Designing a minibinder against citrate lyase ACP

The target is citrate lyase ACP, an acyl carrier protein from Peptoniphilus grossensis, and the sequence used here may be a single domain of it. The starting design is an 86-residue helical minibinder. All structures and binding effects described here come from computation, and none has been measured.

Target sequence: MTIKDVKKGDIHIQIESENENTTVELTSPSKLQFGEQIENLIKETVKKCTDKNYNIIAIDNGAYDYIIKSRVEYAVFEHEGISDIDWRSLL

Starting binder sequence: GPPPSAASAERDREAQQLMFEFISLARAFRKNDSPFDKKLLTEQFYEISRRLEEFAKNAGDPDLIEFLKEVIEELLEFFEEREEEQ

Predicted complex (target, then binder):
Amino acid sequence: MTIKDVKKGDIHIQIESENENTTVELTSPSKLQFGEQIENLIKETVKKCTDKNYNIIAIDNGAYDYIIKSRVEYAVFEHEGISDIDWRSLL
Amino acid sequence: GPPPSAASAERDREAQQLMFEFISLARAFRKNDSPFDKKLLTEQFYEISRRLEEFAKNAGDPDLIEFLKEVIEELLEFFEEREEEQ
């Protein structure tokens, strides 16, 4: 999967495996300018969602921060098999 | 009952992705950390509301429906207050 496979304004998040520390392998048209910020946002979002750490592949095509957070959170919940979500408490 | 179809499972995943997106935007809005100015925020709100109406019809979950109404109402009130201040 490459950047062109990701809709403009979106990010693809893939959880590879559990690890001792969360890692992010980022592909982004903005990697040189904003790569560290994007990687940190992904790591922070994982930390808020779960006590686990994951190796993460991220393919960004210009996503806003709120989209990045949403895609990471969804990916973590899906990976951990959490399907009965209390949206009120999540907000 | 019959097992869920592949189309139904895909629609359920799409609904969850949209709910996370809605939650994330609502959080950003509450923190005044939205990437949108007032006009674009209004446009995003209406687009998300339209998509959520479709999910509410399919979900048949009264607690979810009530939650969506509460959040939408909060966003509308904030918009009204900001418009009056300007």

The binder lays its first helix across the C-terminal part of the target. Along that helix, Q16 and Q17 rest on the target's Y74, and F20 sits among the target's S70, E73, Y74, F77, I85, W87 and L90. The binder's M19, I23 and R30 cover the target's W87 and L91, while its S24 and L25 meet the target's Y66. Salt bridges join the binder's E21 to the target's R71 and the binder's R27 to the target's E73.

The rest of the binder lines the edges. Its loop residue F36 touches the target's Y64, and Q44 in its second helix hydrogen-bonds to the target's Y66. From its third helix, F67 leans on the target's W87, R88 and L91, and E70 pairs with that same R88.

Every mutation below is in the binder. Each variant is made from, and compared with, the working design, meaning the best design up to that point.

Variant 1. Taken on its own, L25F appears to be binding-neutral in the predictions. Leucine at this first-helix position lies against the target's Y66, and phenylalanine does the same. Elsewhere, the binder's V71 picks up the target's L91. The tyrosine seems to accept either hydrophobic partner, with no evident reward for a ring, so L25 stays.

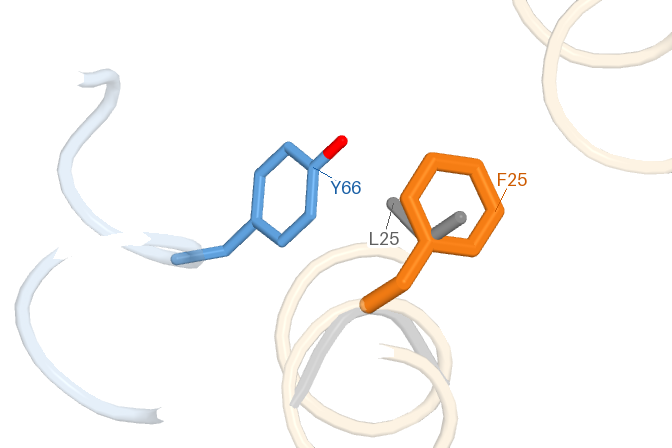
L25F beside the target's Y66, with the old side chain gray, the new one orange and target residues blue. In every panel, a dashed line is a polar contact in that particular model; the discussion ignores those that don't recur across predictions.

Variant 2. Carrying R27W, the binder is predicted to be much weaker than the working design. Arginine, in the first helix, forms a salt bridge with the target's E73 and a hydrogen bond to the backbone of the target's L90. Tryptophan keeps the backbone bond and touches the target's L91, but it has no charge to offer the glutamate. The binder's S24 also loses its hydrogen bond to the backbone of the target's Y66, and its R30 leaves L91. The missing salt bridge is a likely cause, perhaps compounded by the bulky ring, and R27 is retained.

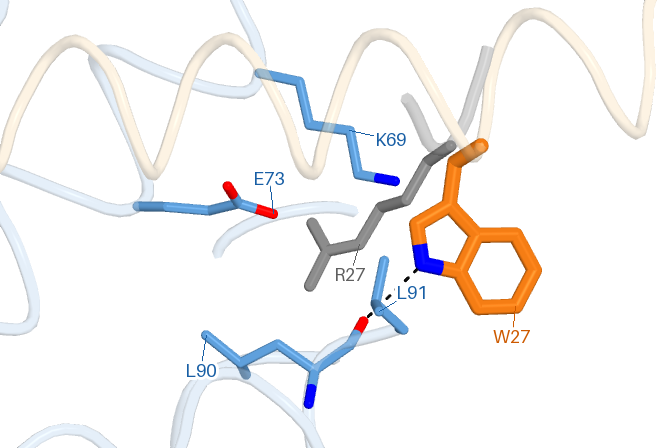
R27W with the target's K69, E73, L90 and L91.

Variant 3. Relative to the working design, F20G is predicted to make a far poorer binder, and no reliable bound arrangement emerges. The phenylalanine normally fills a largely hydrophobic pocket lined by the target's Y74, F77, I85, W87 and L90. Glycine has no side chain to put there and also tends to loosen helices. F20 stays, and it looks like an anchor for the whole interface.

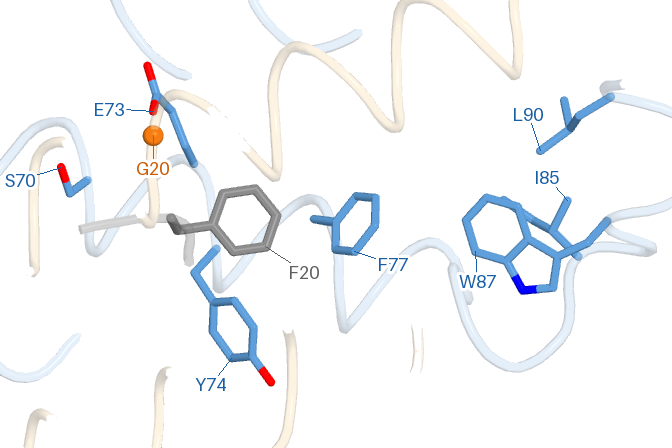
F20G among the target's S70, E73, Y74, F77, I85, W87 and L90.

Variant 4. The predicted effect of F20R on binding is strongly negative. Again the binder cannot be placed with confidence, so there are no new contacts to read. Arginine is long and suits a helix, and the target's E73 is nearby, yet it is no substitute for the ring. Burying a charge among nonpolar groups is costly, which suggests that the pocket needs hydrophobic bulk in particular. The mutation is dropped.

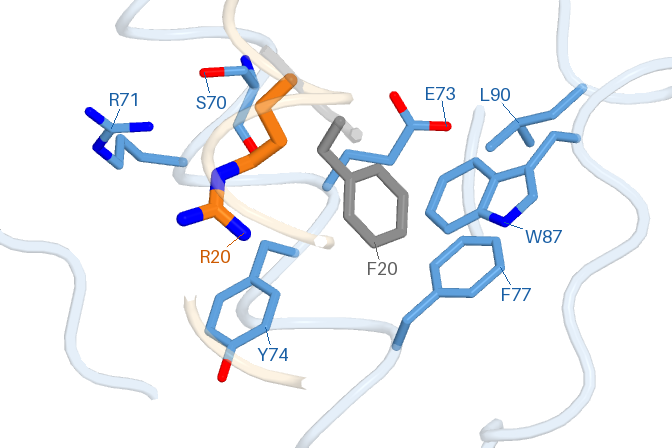
F20R, overlaid on the working design's pose, with the target's S70, R71, E73, Y74, F77, W87 and L90.

Variant 5. The binder is changed by R27Y, and what follows for predicted binding is a large impairment. Tyrosine touches the target's L91 but loses both of arginine's polar links, to the target's E73 and the L90 backbone. The binder's S24 shifts its hydrogen bond from the backbone of the target's Y66 to E73. Both aromatic replacements thus trade a salt bridge for hydrophobic contact and fare badly, pointing to the charge pair as what matters. R27 remains.

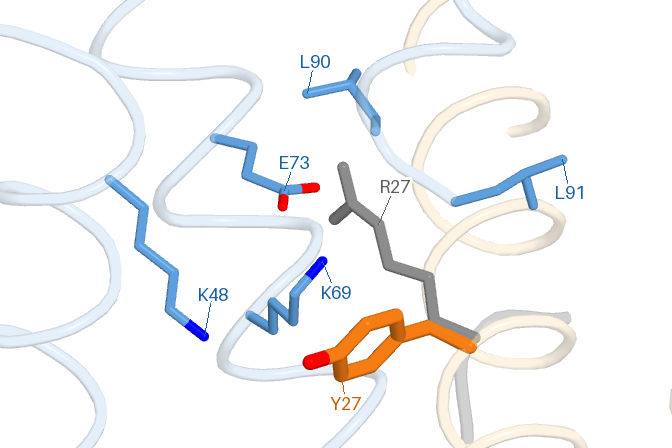
R27Y with the target's K48, K69, E73, L90 and L91.

Variant 6. Of the two, the working design and the M19L variant, neither is predicted to be the better binder. Methionine and leucine are similarly sized nonpolar residues, and each rests on the target's W87 from the first helix. The binder's Q44 loses its hydrogen bond to the target's Y66, and its F67 loses touch with the target's L91, apparently at little cost. M19 is kept.

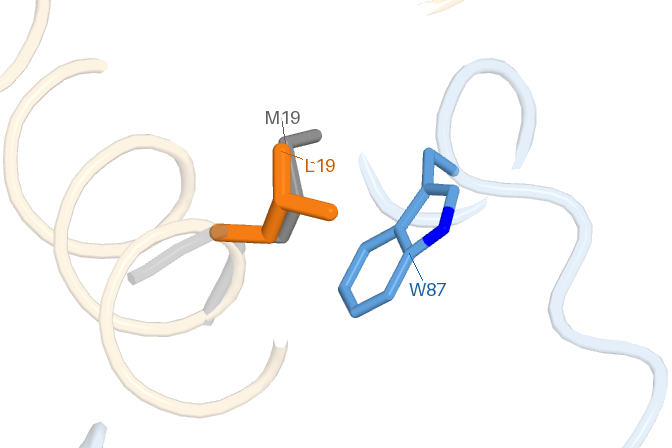
M19L next to the target's W87.

Variant 7. Taken alone, E66G appears to leave predicted binding unchanged. The binder's position 66, in its third helix, makes no lasting contact with the target as either glutamate or glycine, so there is little to lose. A new contact between the binder's L41 and the target's Y66 brings no clear benefit, and the mutation is not adopted.

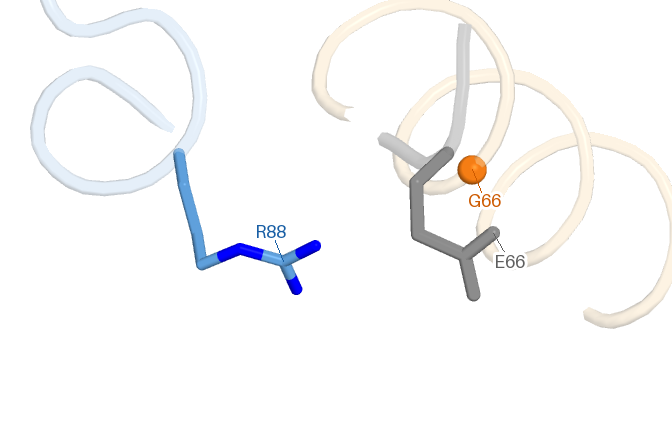
E66G with the target's R88.

Variant 8. Carrying Q17M, F20N, R27F and F67M together, the binder is expected to be much weaker than the working design, and it has no trustworthy pose. The original residues touch the target's Y74, the hydrophobic pocket, E73 and the W87 region, respectively. A small polar residue at 20 and an aromatic one at 27 both resemble earlier damaging changes, and either might suffice. The effects of the two methionines cannot be separated out, and all four mutations are discarded.

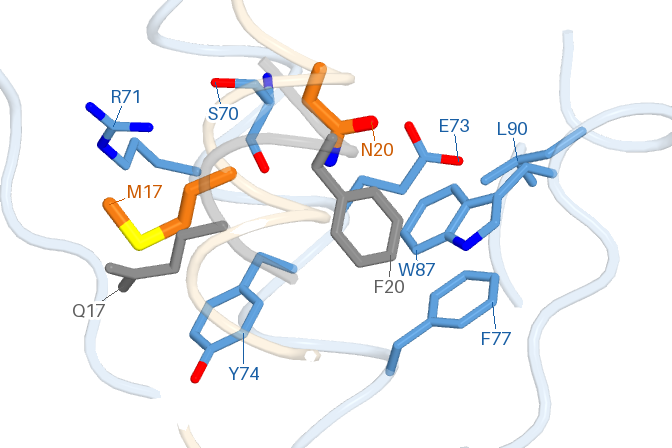
F20N and Q17M, overlaid on the working design's pose, with the target's S70, R71, E73, Y74, F77, W87 and L90.

Variant 9. Relative to the working design, P62G makes a better binder in the predictions. Neither proline nor glycine at this third-helix position has a steady contact with the target, so the contacts do not explain the gain. A more flexible backbone may let the helix settle differently, but that is conjecture. P62G joins the working design.

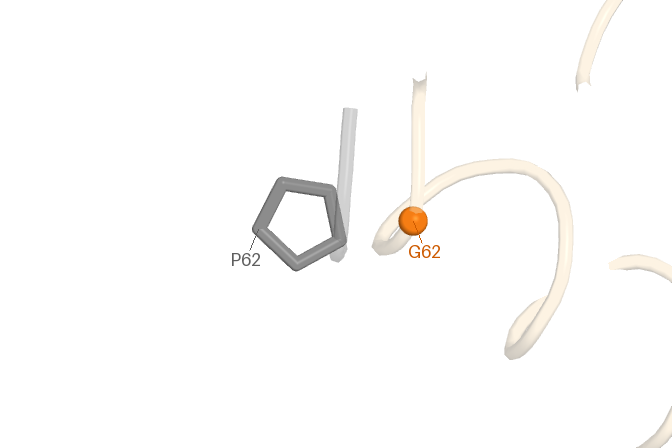
P62G, with no target residue close enough to be drawn.

Variant 10. The computed effect of K31P on binding is negative. The lysine, late in the first helix, sits close to the target's K48, and proline removes that like-charge encounter. However, the binder's F20 loses the target's L90 and its F36 loses the target's Y64, although its R13 gains a salt bridge with the target's E78. Proline cannot donate a backbone hydrogen bond, so it may distort the helix end and the following loop enough to outweigh any electrostatic relief. K31 stays.

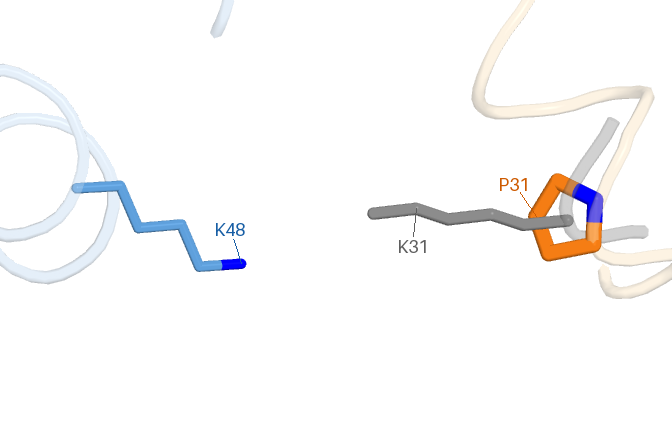
K31P with the target's K48.

Variant 11. The binder is changed by R13T, I23V, S24D and R27N, all in the first helix, and the predicted result is a large impairment. The binder shifts on the target, and none of the new residues holds a steady contact. Gone are the contacts of I23 with the target's W87, L90 and L91, those of S24 with the target's Y66 and S70, and both polar links of R27. Losing R27 is a plausible cause, and aspartate at 24 could repel the target's E73, but no single mutation is isolated here. None is kept.

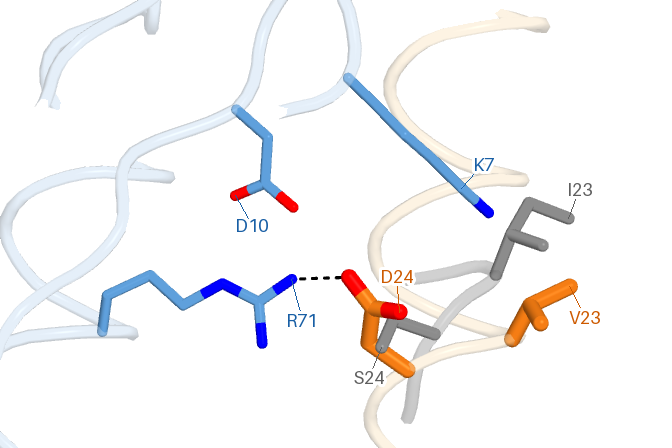
S24D and I23V, with the earlier binder overlaid on the variant's pose, and the target's K7, D10 and R71.

Variant 12. Between the working design and the Q17F variant, the better predicted binder is the variant. Glutamine touches only the target's Y74, whereas phenylalanine lies against both Y74 and the target's R71. A flat ring suits this spot, since it can pack with a tyrosine and along an arginine side chain. Nearby, the binder's R13, Q16 and E21 gain contacts with the target's E78, I85 and S70, respectively, suggesting a closer seating of the first helix. Q17F is carried forward.

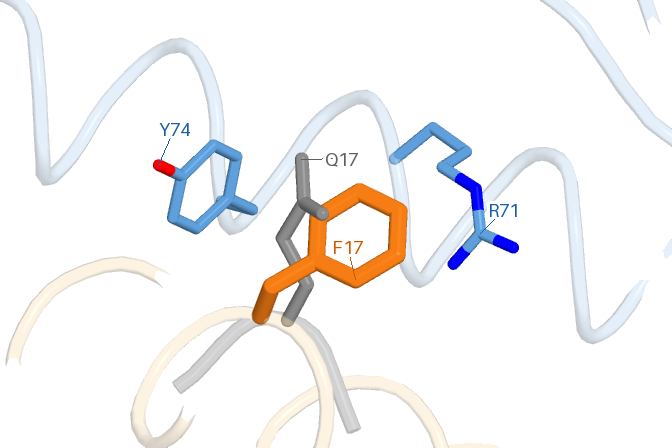
Q17F with the target's R71 and Y74.

Variant 13. Taken together, F17V, I23L, F36Y and E66R appear to disfavor binding in the predictions. Valine at 17 keeps the target's Y74 but no longer reaches R71, and the binder's R13 and Q16 lose their recently gained contacts. Leucine at 23 meets the target's W87 and L91 as isoleucine does. Tyrosine at 36 keeps the target's Y64 and trades Y66 for a hydrogen bond to the D65 backbone, while arginine at 66 has no steady partner. Losing the ring at 17 fits the previous result, though the blame cannot be assigned with certainty. The set is rejected.

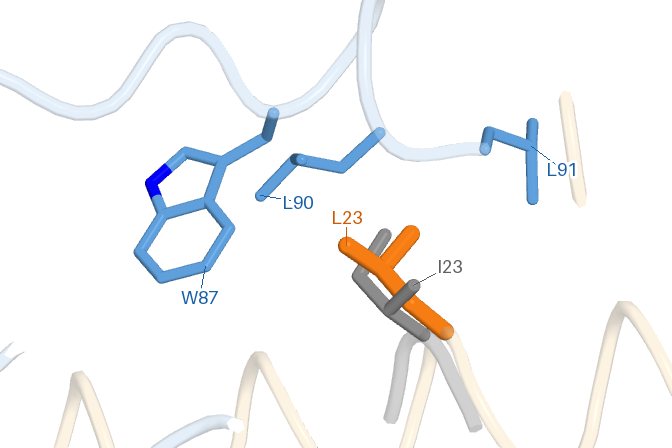
I23L with the target's W87, L90 and L91.

Variant 14. Carrying Q16R, R51P, K57R and E66R, the binder is predicted to be stronger than the working design. Glutamine at 16 rests on the target's Y74 and I85, whereas arginine forms a salt bridge with the target's E78 and lies along S83 and W87. Positions 51 and 57, in the second helix, stay clear of the target, and position 66 only grazes the target's R88 before and after. The binder's D63 gains a salt bridge with R88, while its R13 lets go of E78. Q16R offers the most direct explanation, but it is not tested alone, so the credit belongs to the group. All four enter the working design.

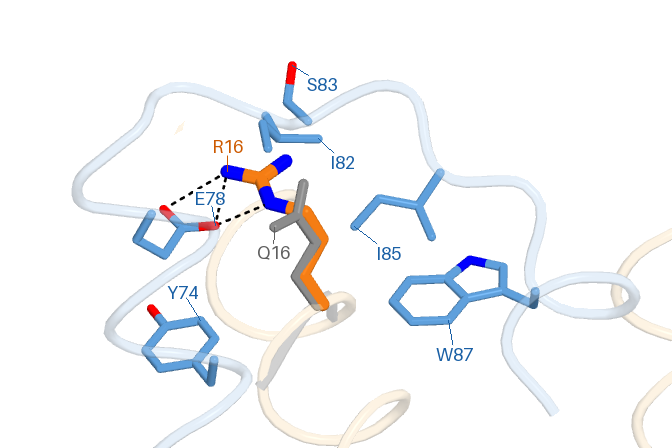
Q16R with the target's Y74, E78, I82, S83, I85 and W87.

Variant 15. Relative to the working design, L40F is predicted to make a poorer binder. Neither side chain at this second-helix position steadily touches the target, but the binder's P35 loses its contact with the target's Y66. The larger ring may nudge the neighboring loop, an indirect effect that the contacts only hint at. L40 stays.

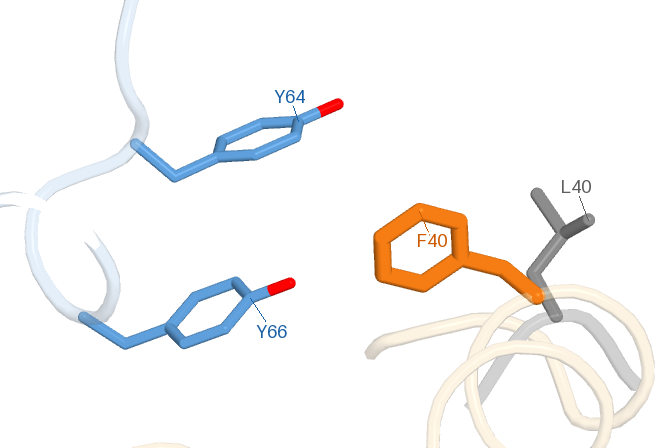
L40F with the target's Y64 and Y66.

Variant 16. The predicted effect of S24E on binding is neutral. Serine touches the target's Y66 and S70 and hydrogen-bonds to the Y66 backbone. Glutamate gives up that bond and extends to the target's K69 and E73, bringing its negative charge close to that of E73. Added contact may offset those costs, and the serine's hydrogen bond seems dispensable. S24 is retained.

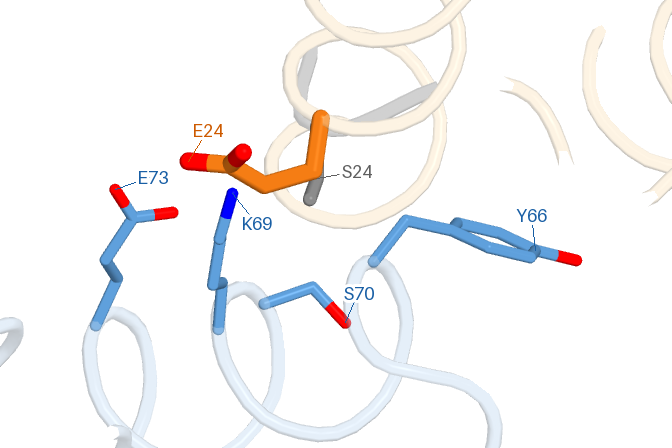
S24E with the target's Y66, K69, S70 and E73.

Variant 17. The binder is changed by I23V, with no net effect on predicted binding. Isoleucine touches the target's W87 and L91, while the shorter valine touches L90 and L91. The binder's R27 gains contact with L91, and its F20 loses L90. This hydrophobic patch seems to tolerate a smaller residue, which suggests that I23V alone does not account for the result of variant 11. I23 stays.

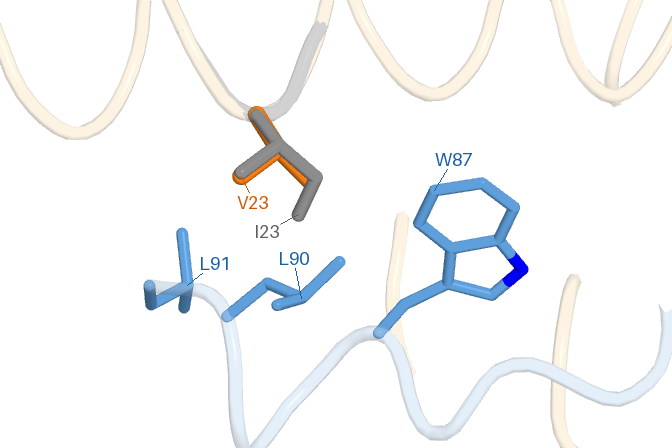
I23V with the target's W87, L90 and L91.

The best design overall is variant 14, which differs from the start by Q16R, Q17F, R51P, K57R, P62G and E66R. It is predicted to bind far better than the starting design, and its interface is modelled with confidence.

Final binder sequence: GPPPSAASAERDREARFLMFEFISLARAFRKNDSPFDKKLLTEQFYEISRPLEEFARNAGDGDLIRFLKEVIEELLEFFEEREEEQ

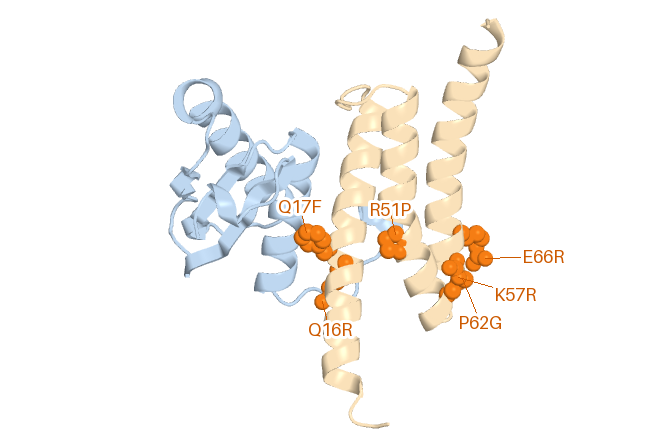
The whole final complex, with the target pale blue, the binder pale orange and the side chains that differ from the start as orange spheres.

The predictions favor a binder whose first helix carries the interface through phenylalanine at 20, in the pocket around the target's Y74, F77, W87 and L90, and arginine at 27, paired with the target's E73. They also favor an aromatic ring at 17 against the target's R71 and Y74. Arginine at 16, reaching the target's E78, has support only as part of a group. Binder positions 19, 23 and 25 accept the other hydrophobic residues tried singly, and 24 takes serine or glutamate. The final model also pairs the binder's E21 with the target's R71, and its D63 and E70 with the target's R88, although these binder residues are never varied. Glycine at 62 is favored for reasons the contacts do not reveal.

The predictions argue most strongly against emptying the pocket or putting a charge in it at position 20, and against exchanging the arginine at 27 for an aromatic ring. They also disfavor proline at 31 and phenylalanine at 40, which both weaken contact between the binder's loop and the target's Y64 or Y66 without steadily touching the target themselves.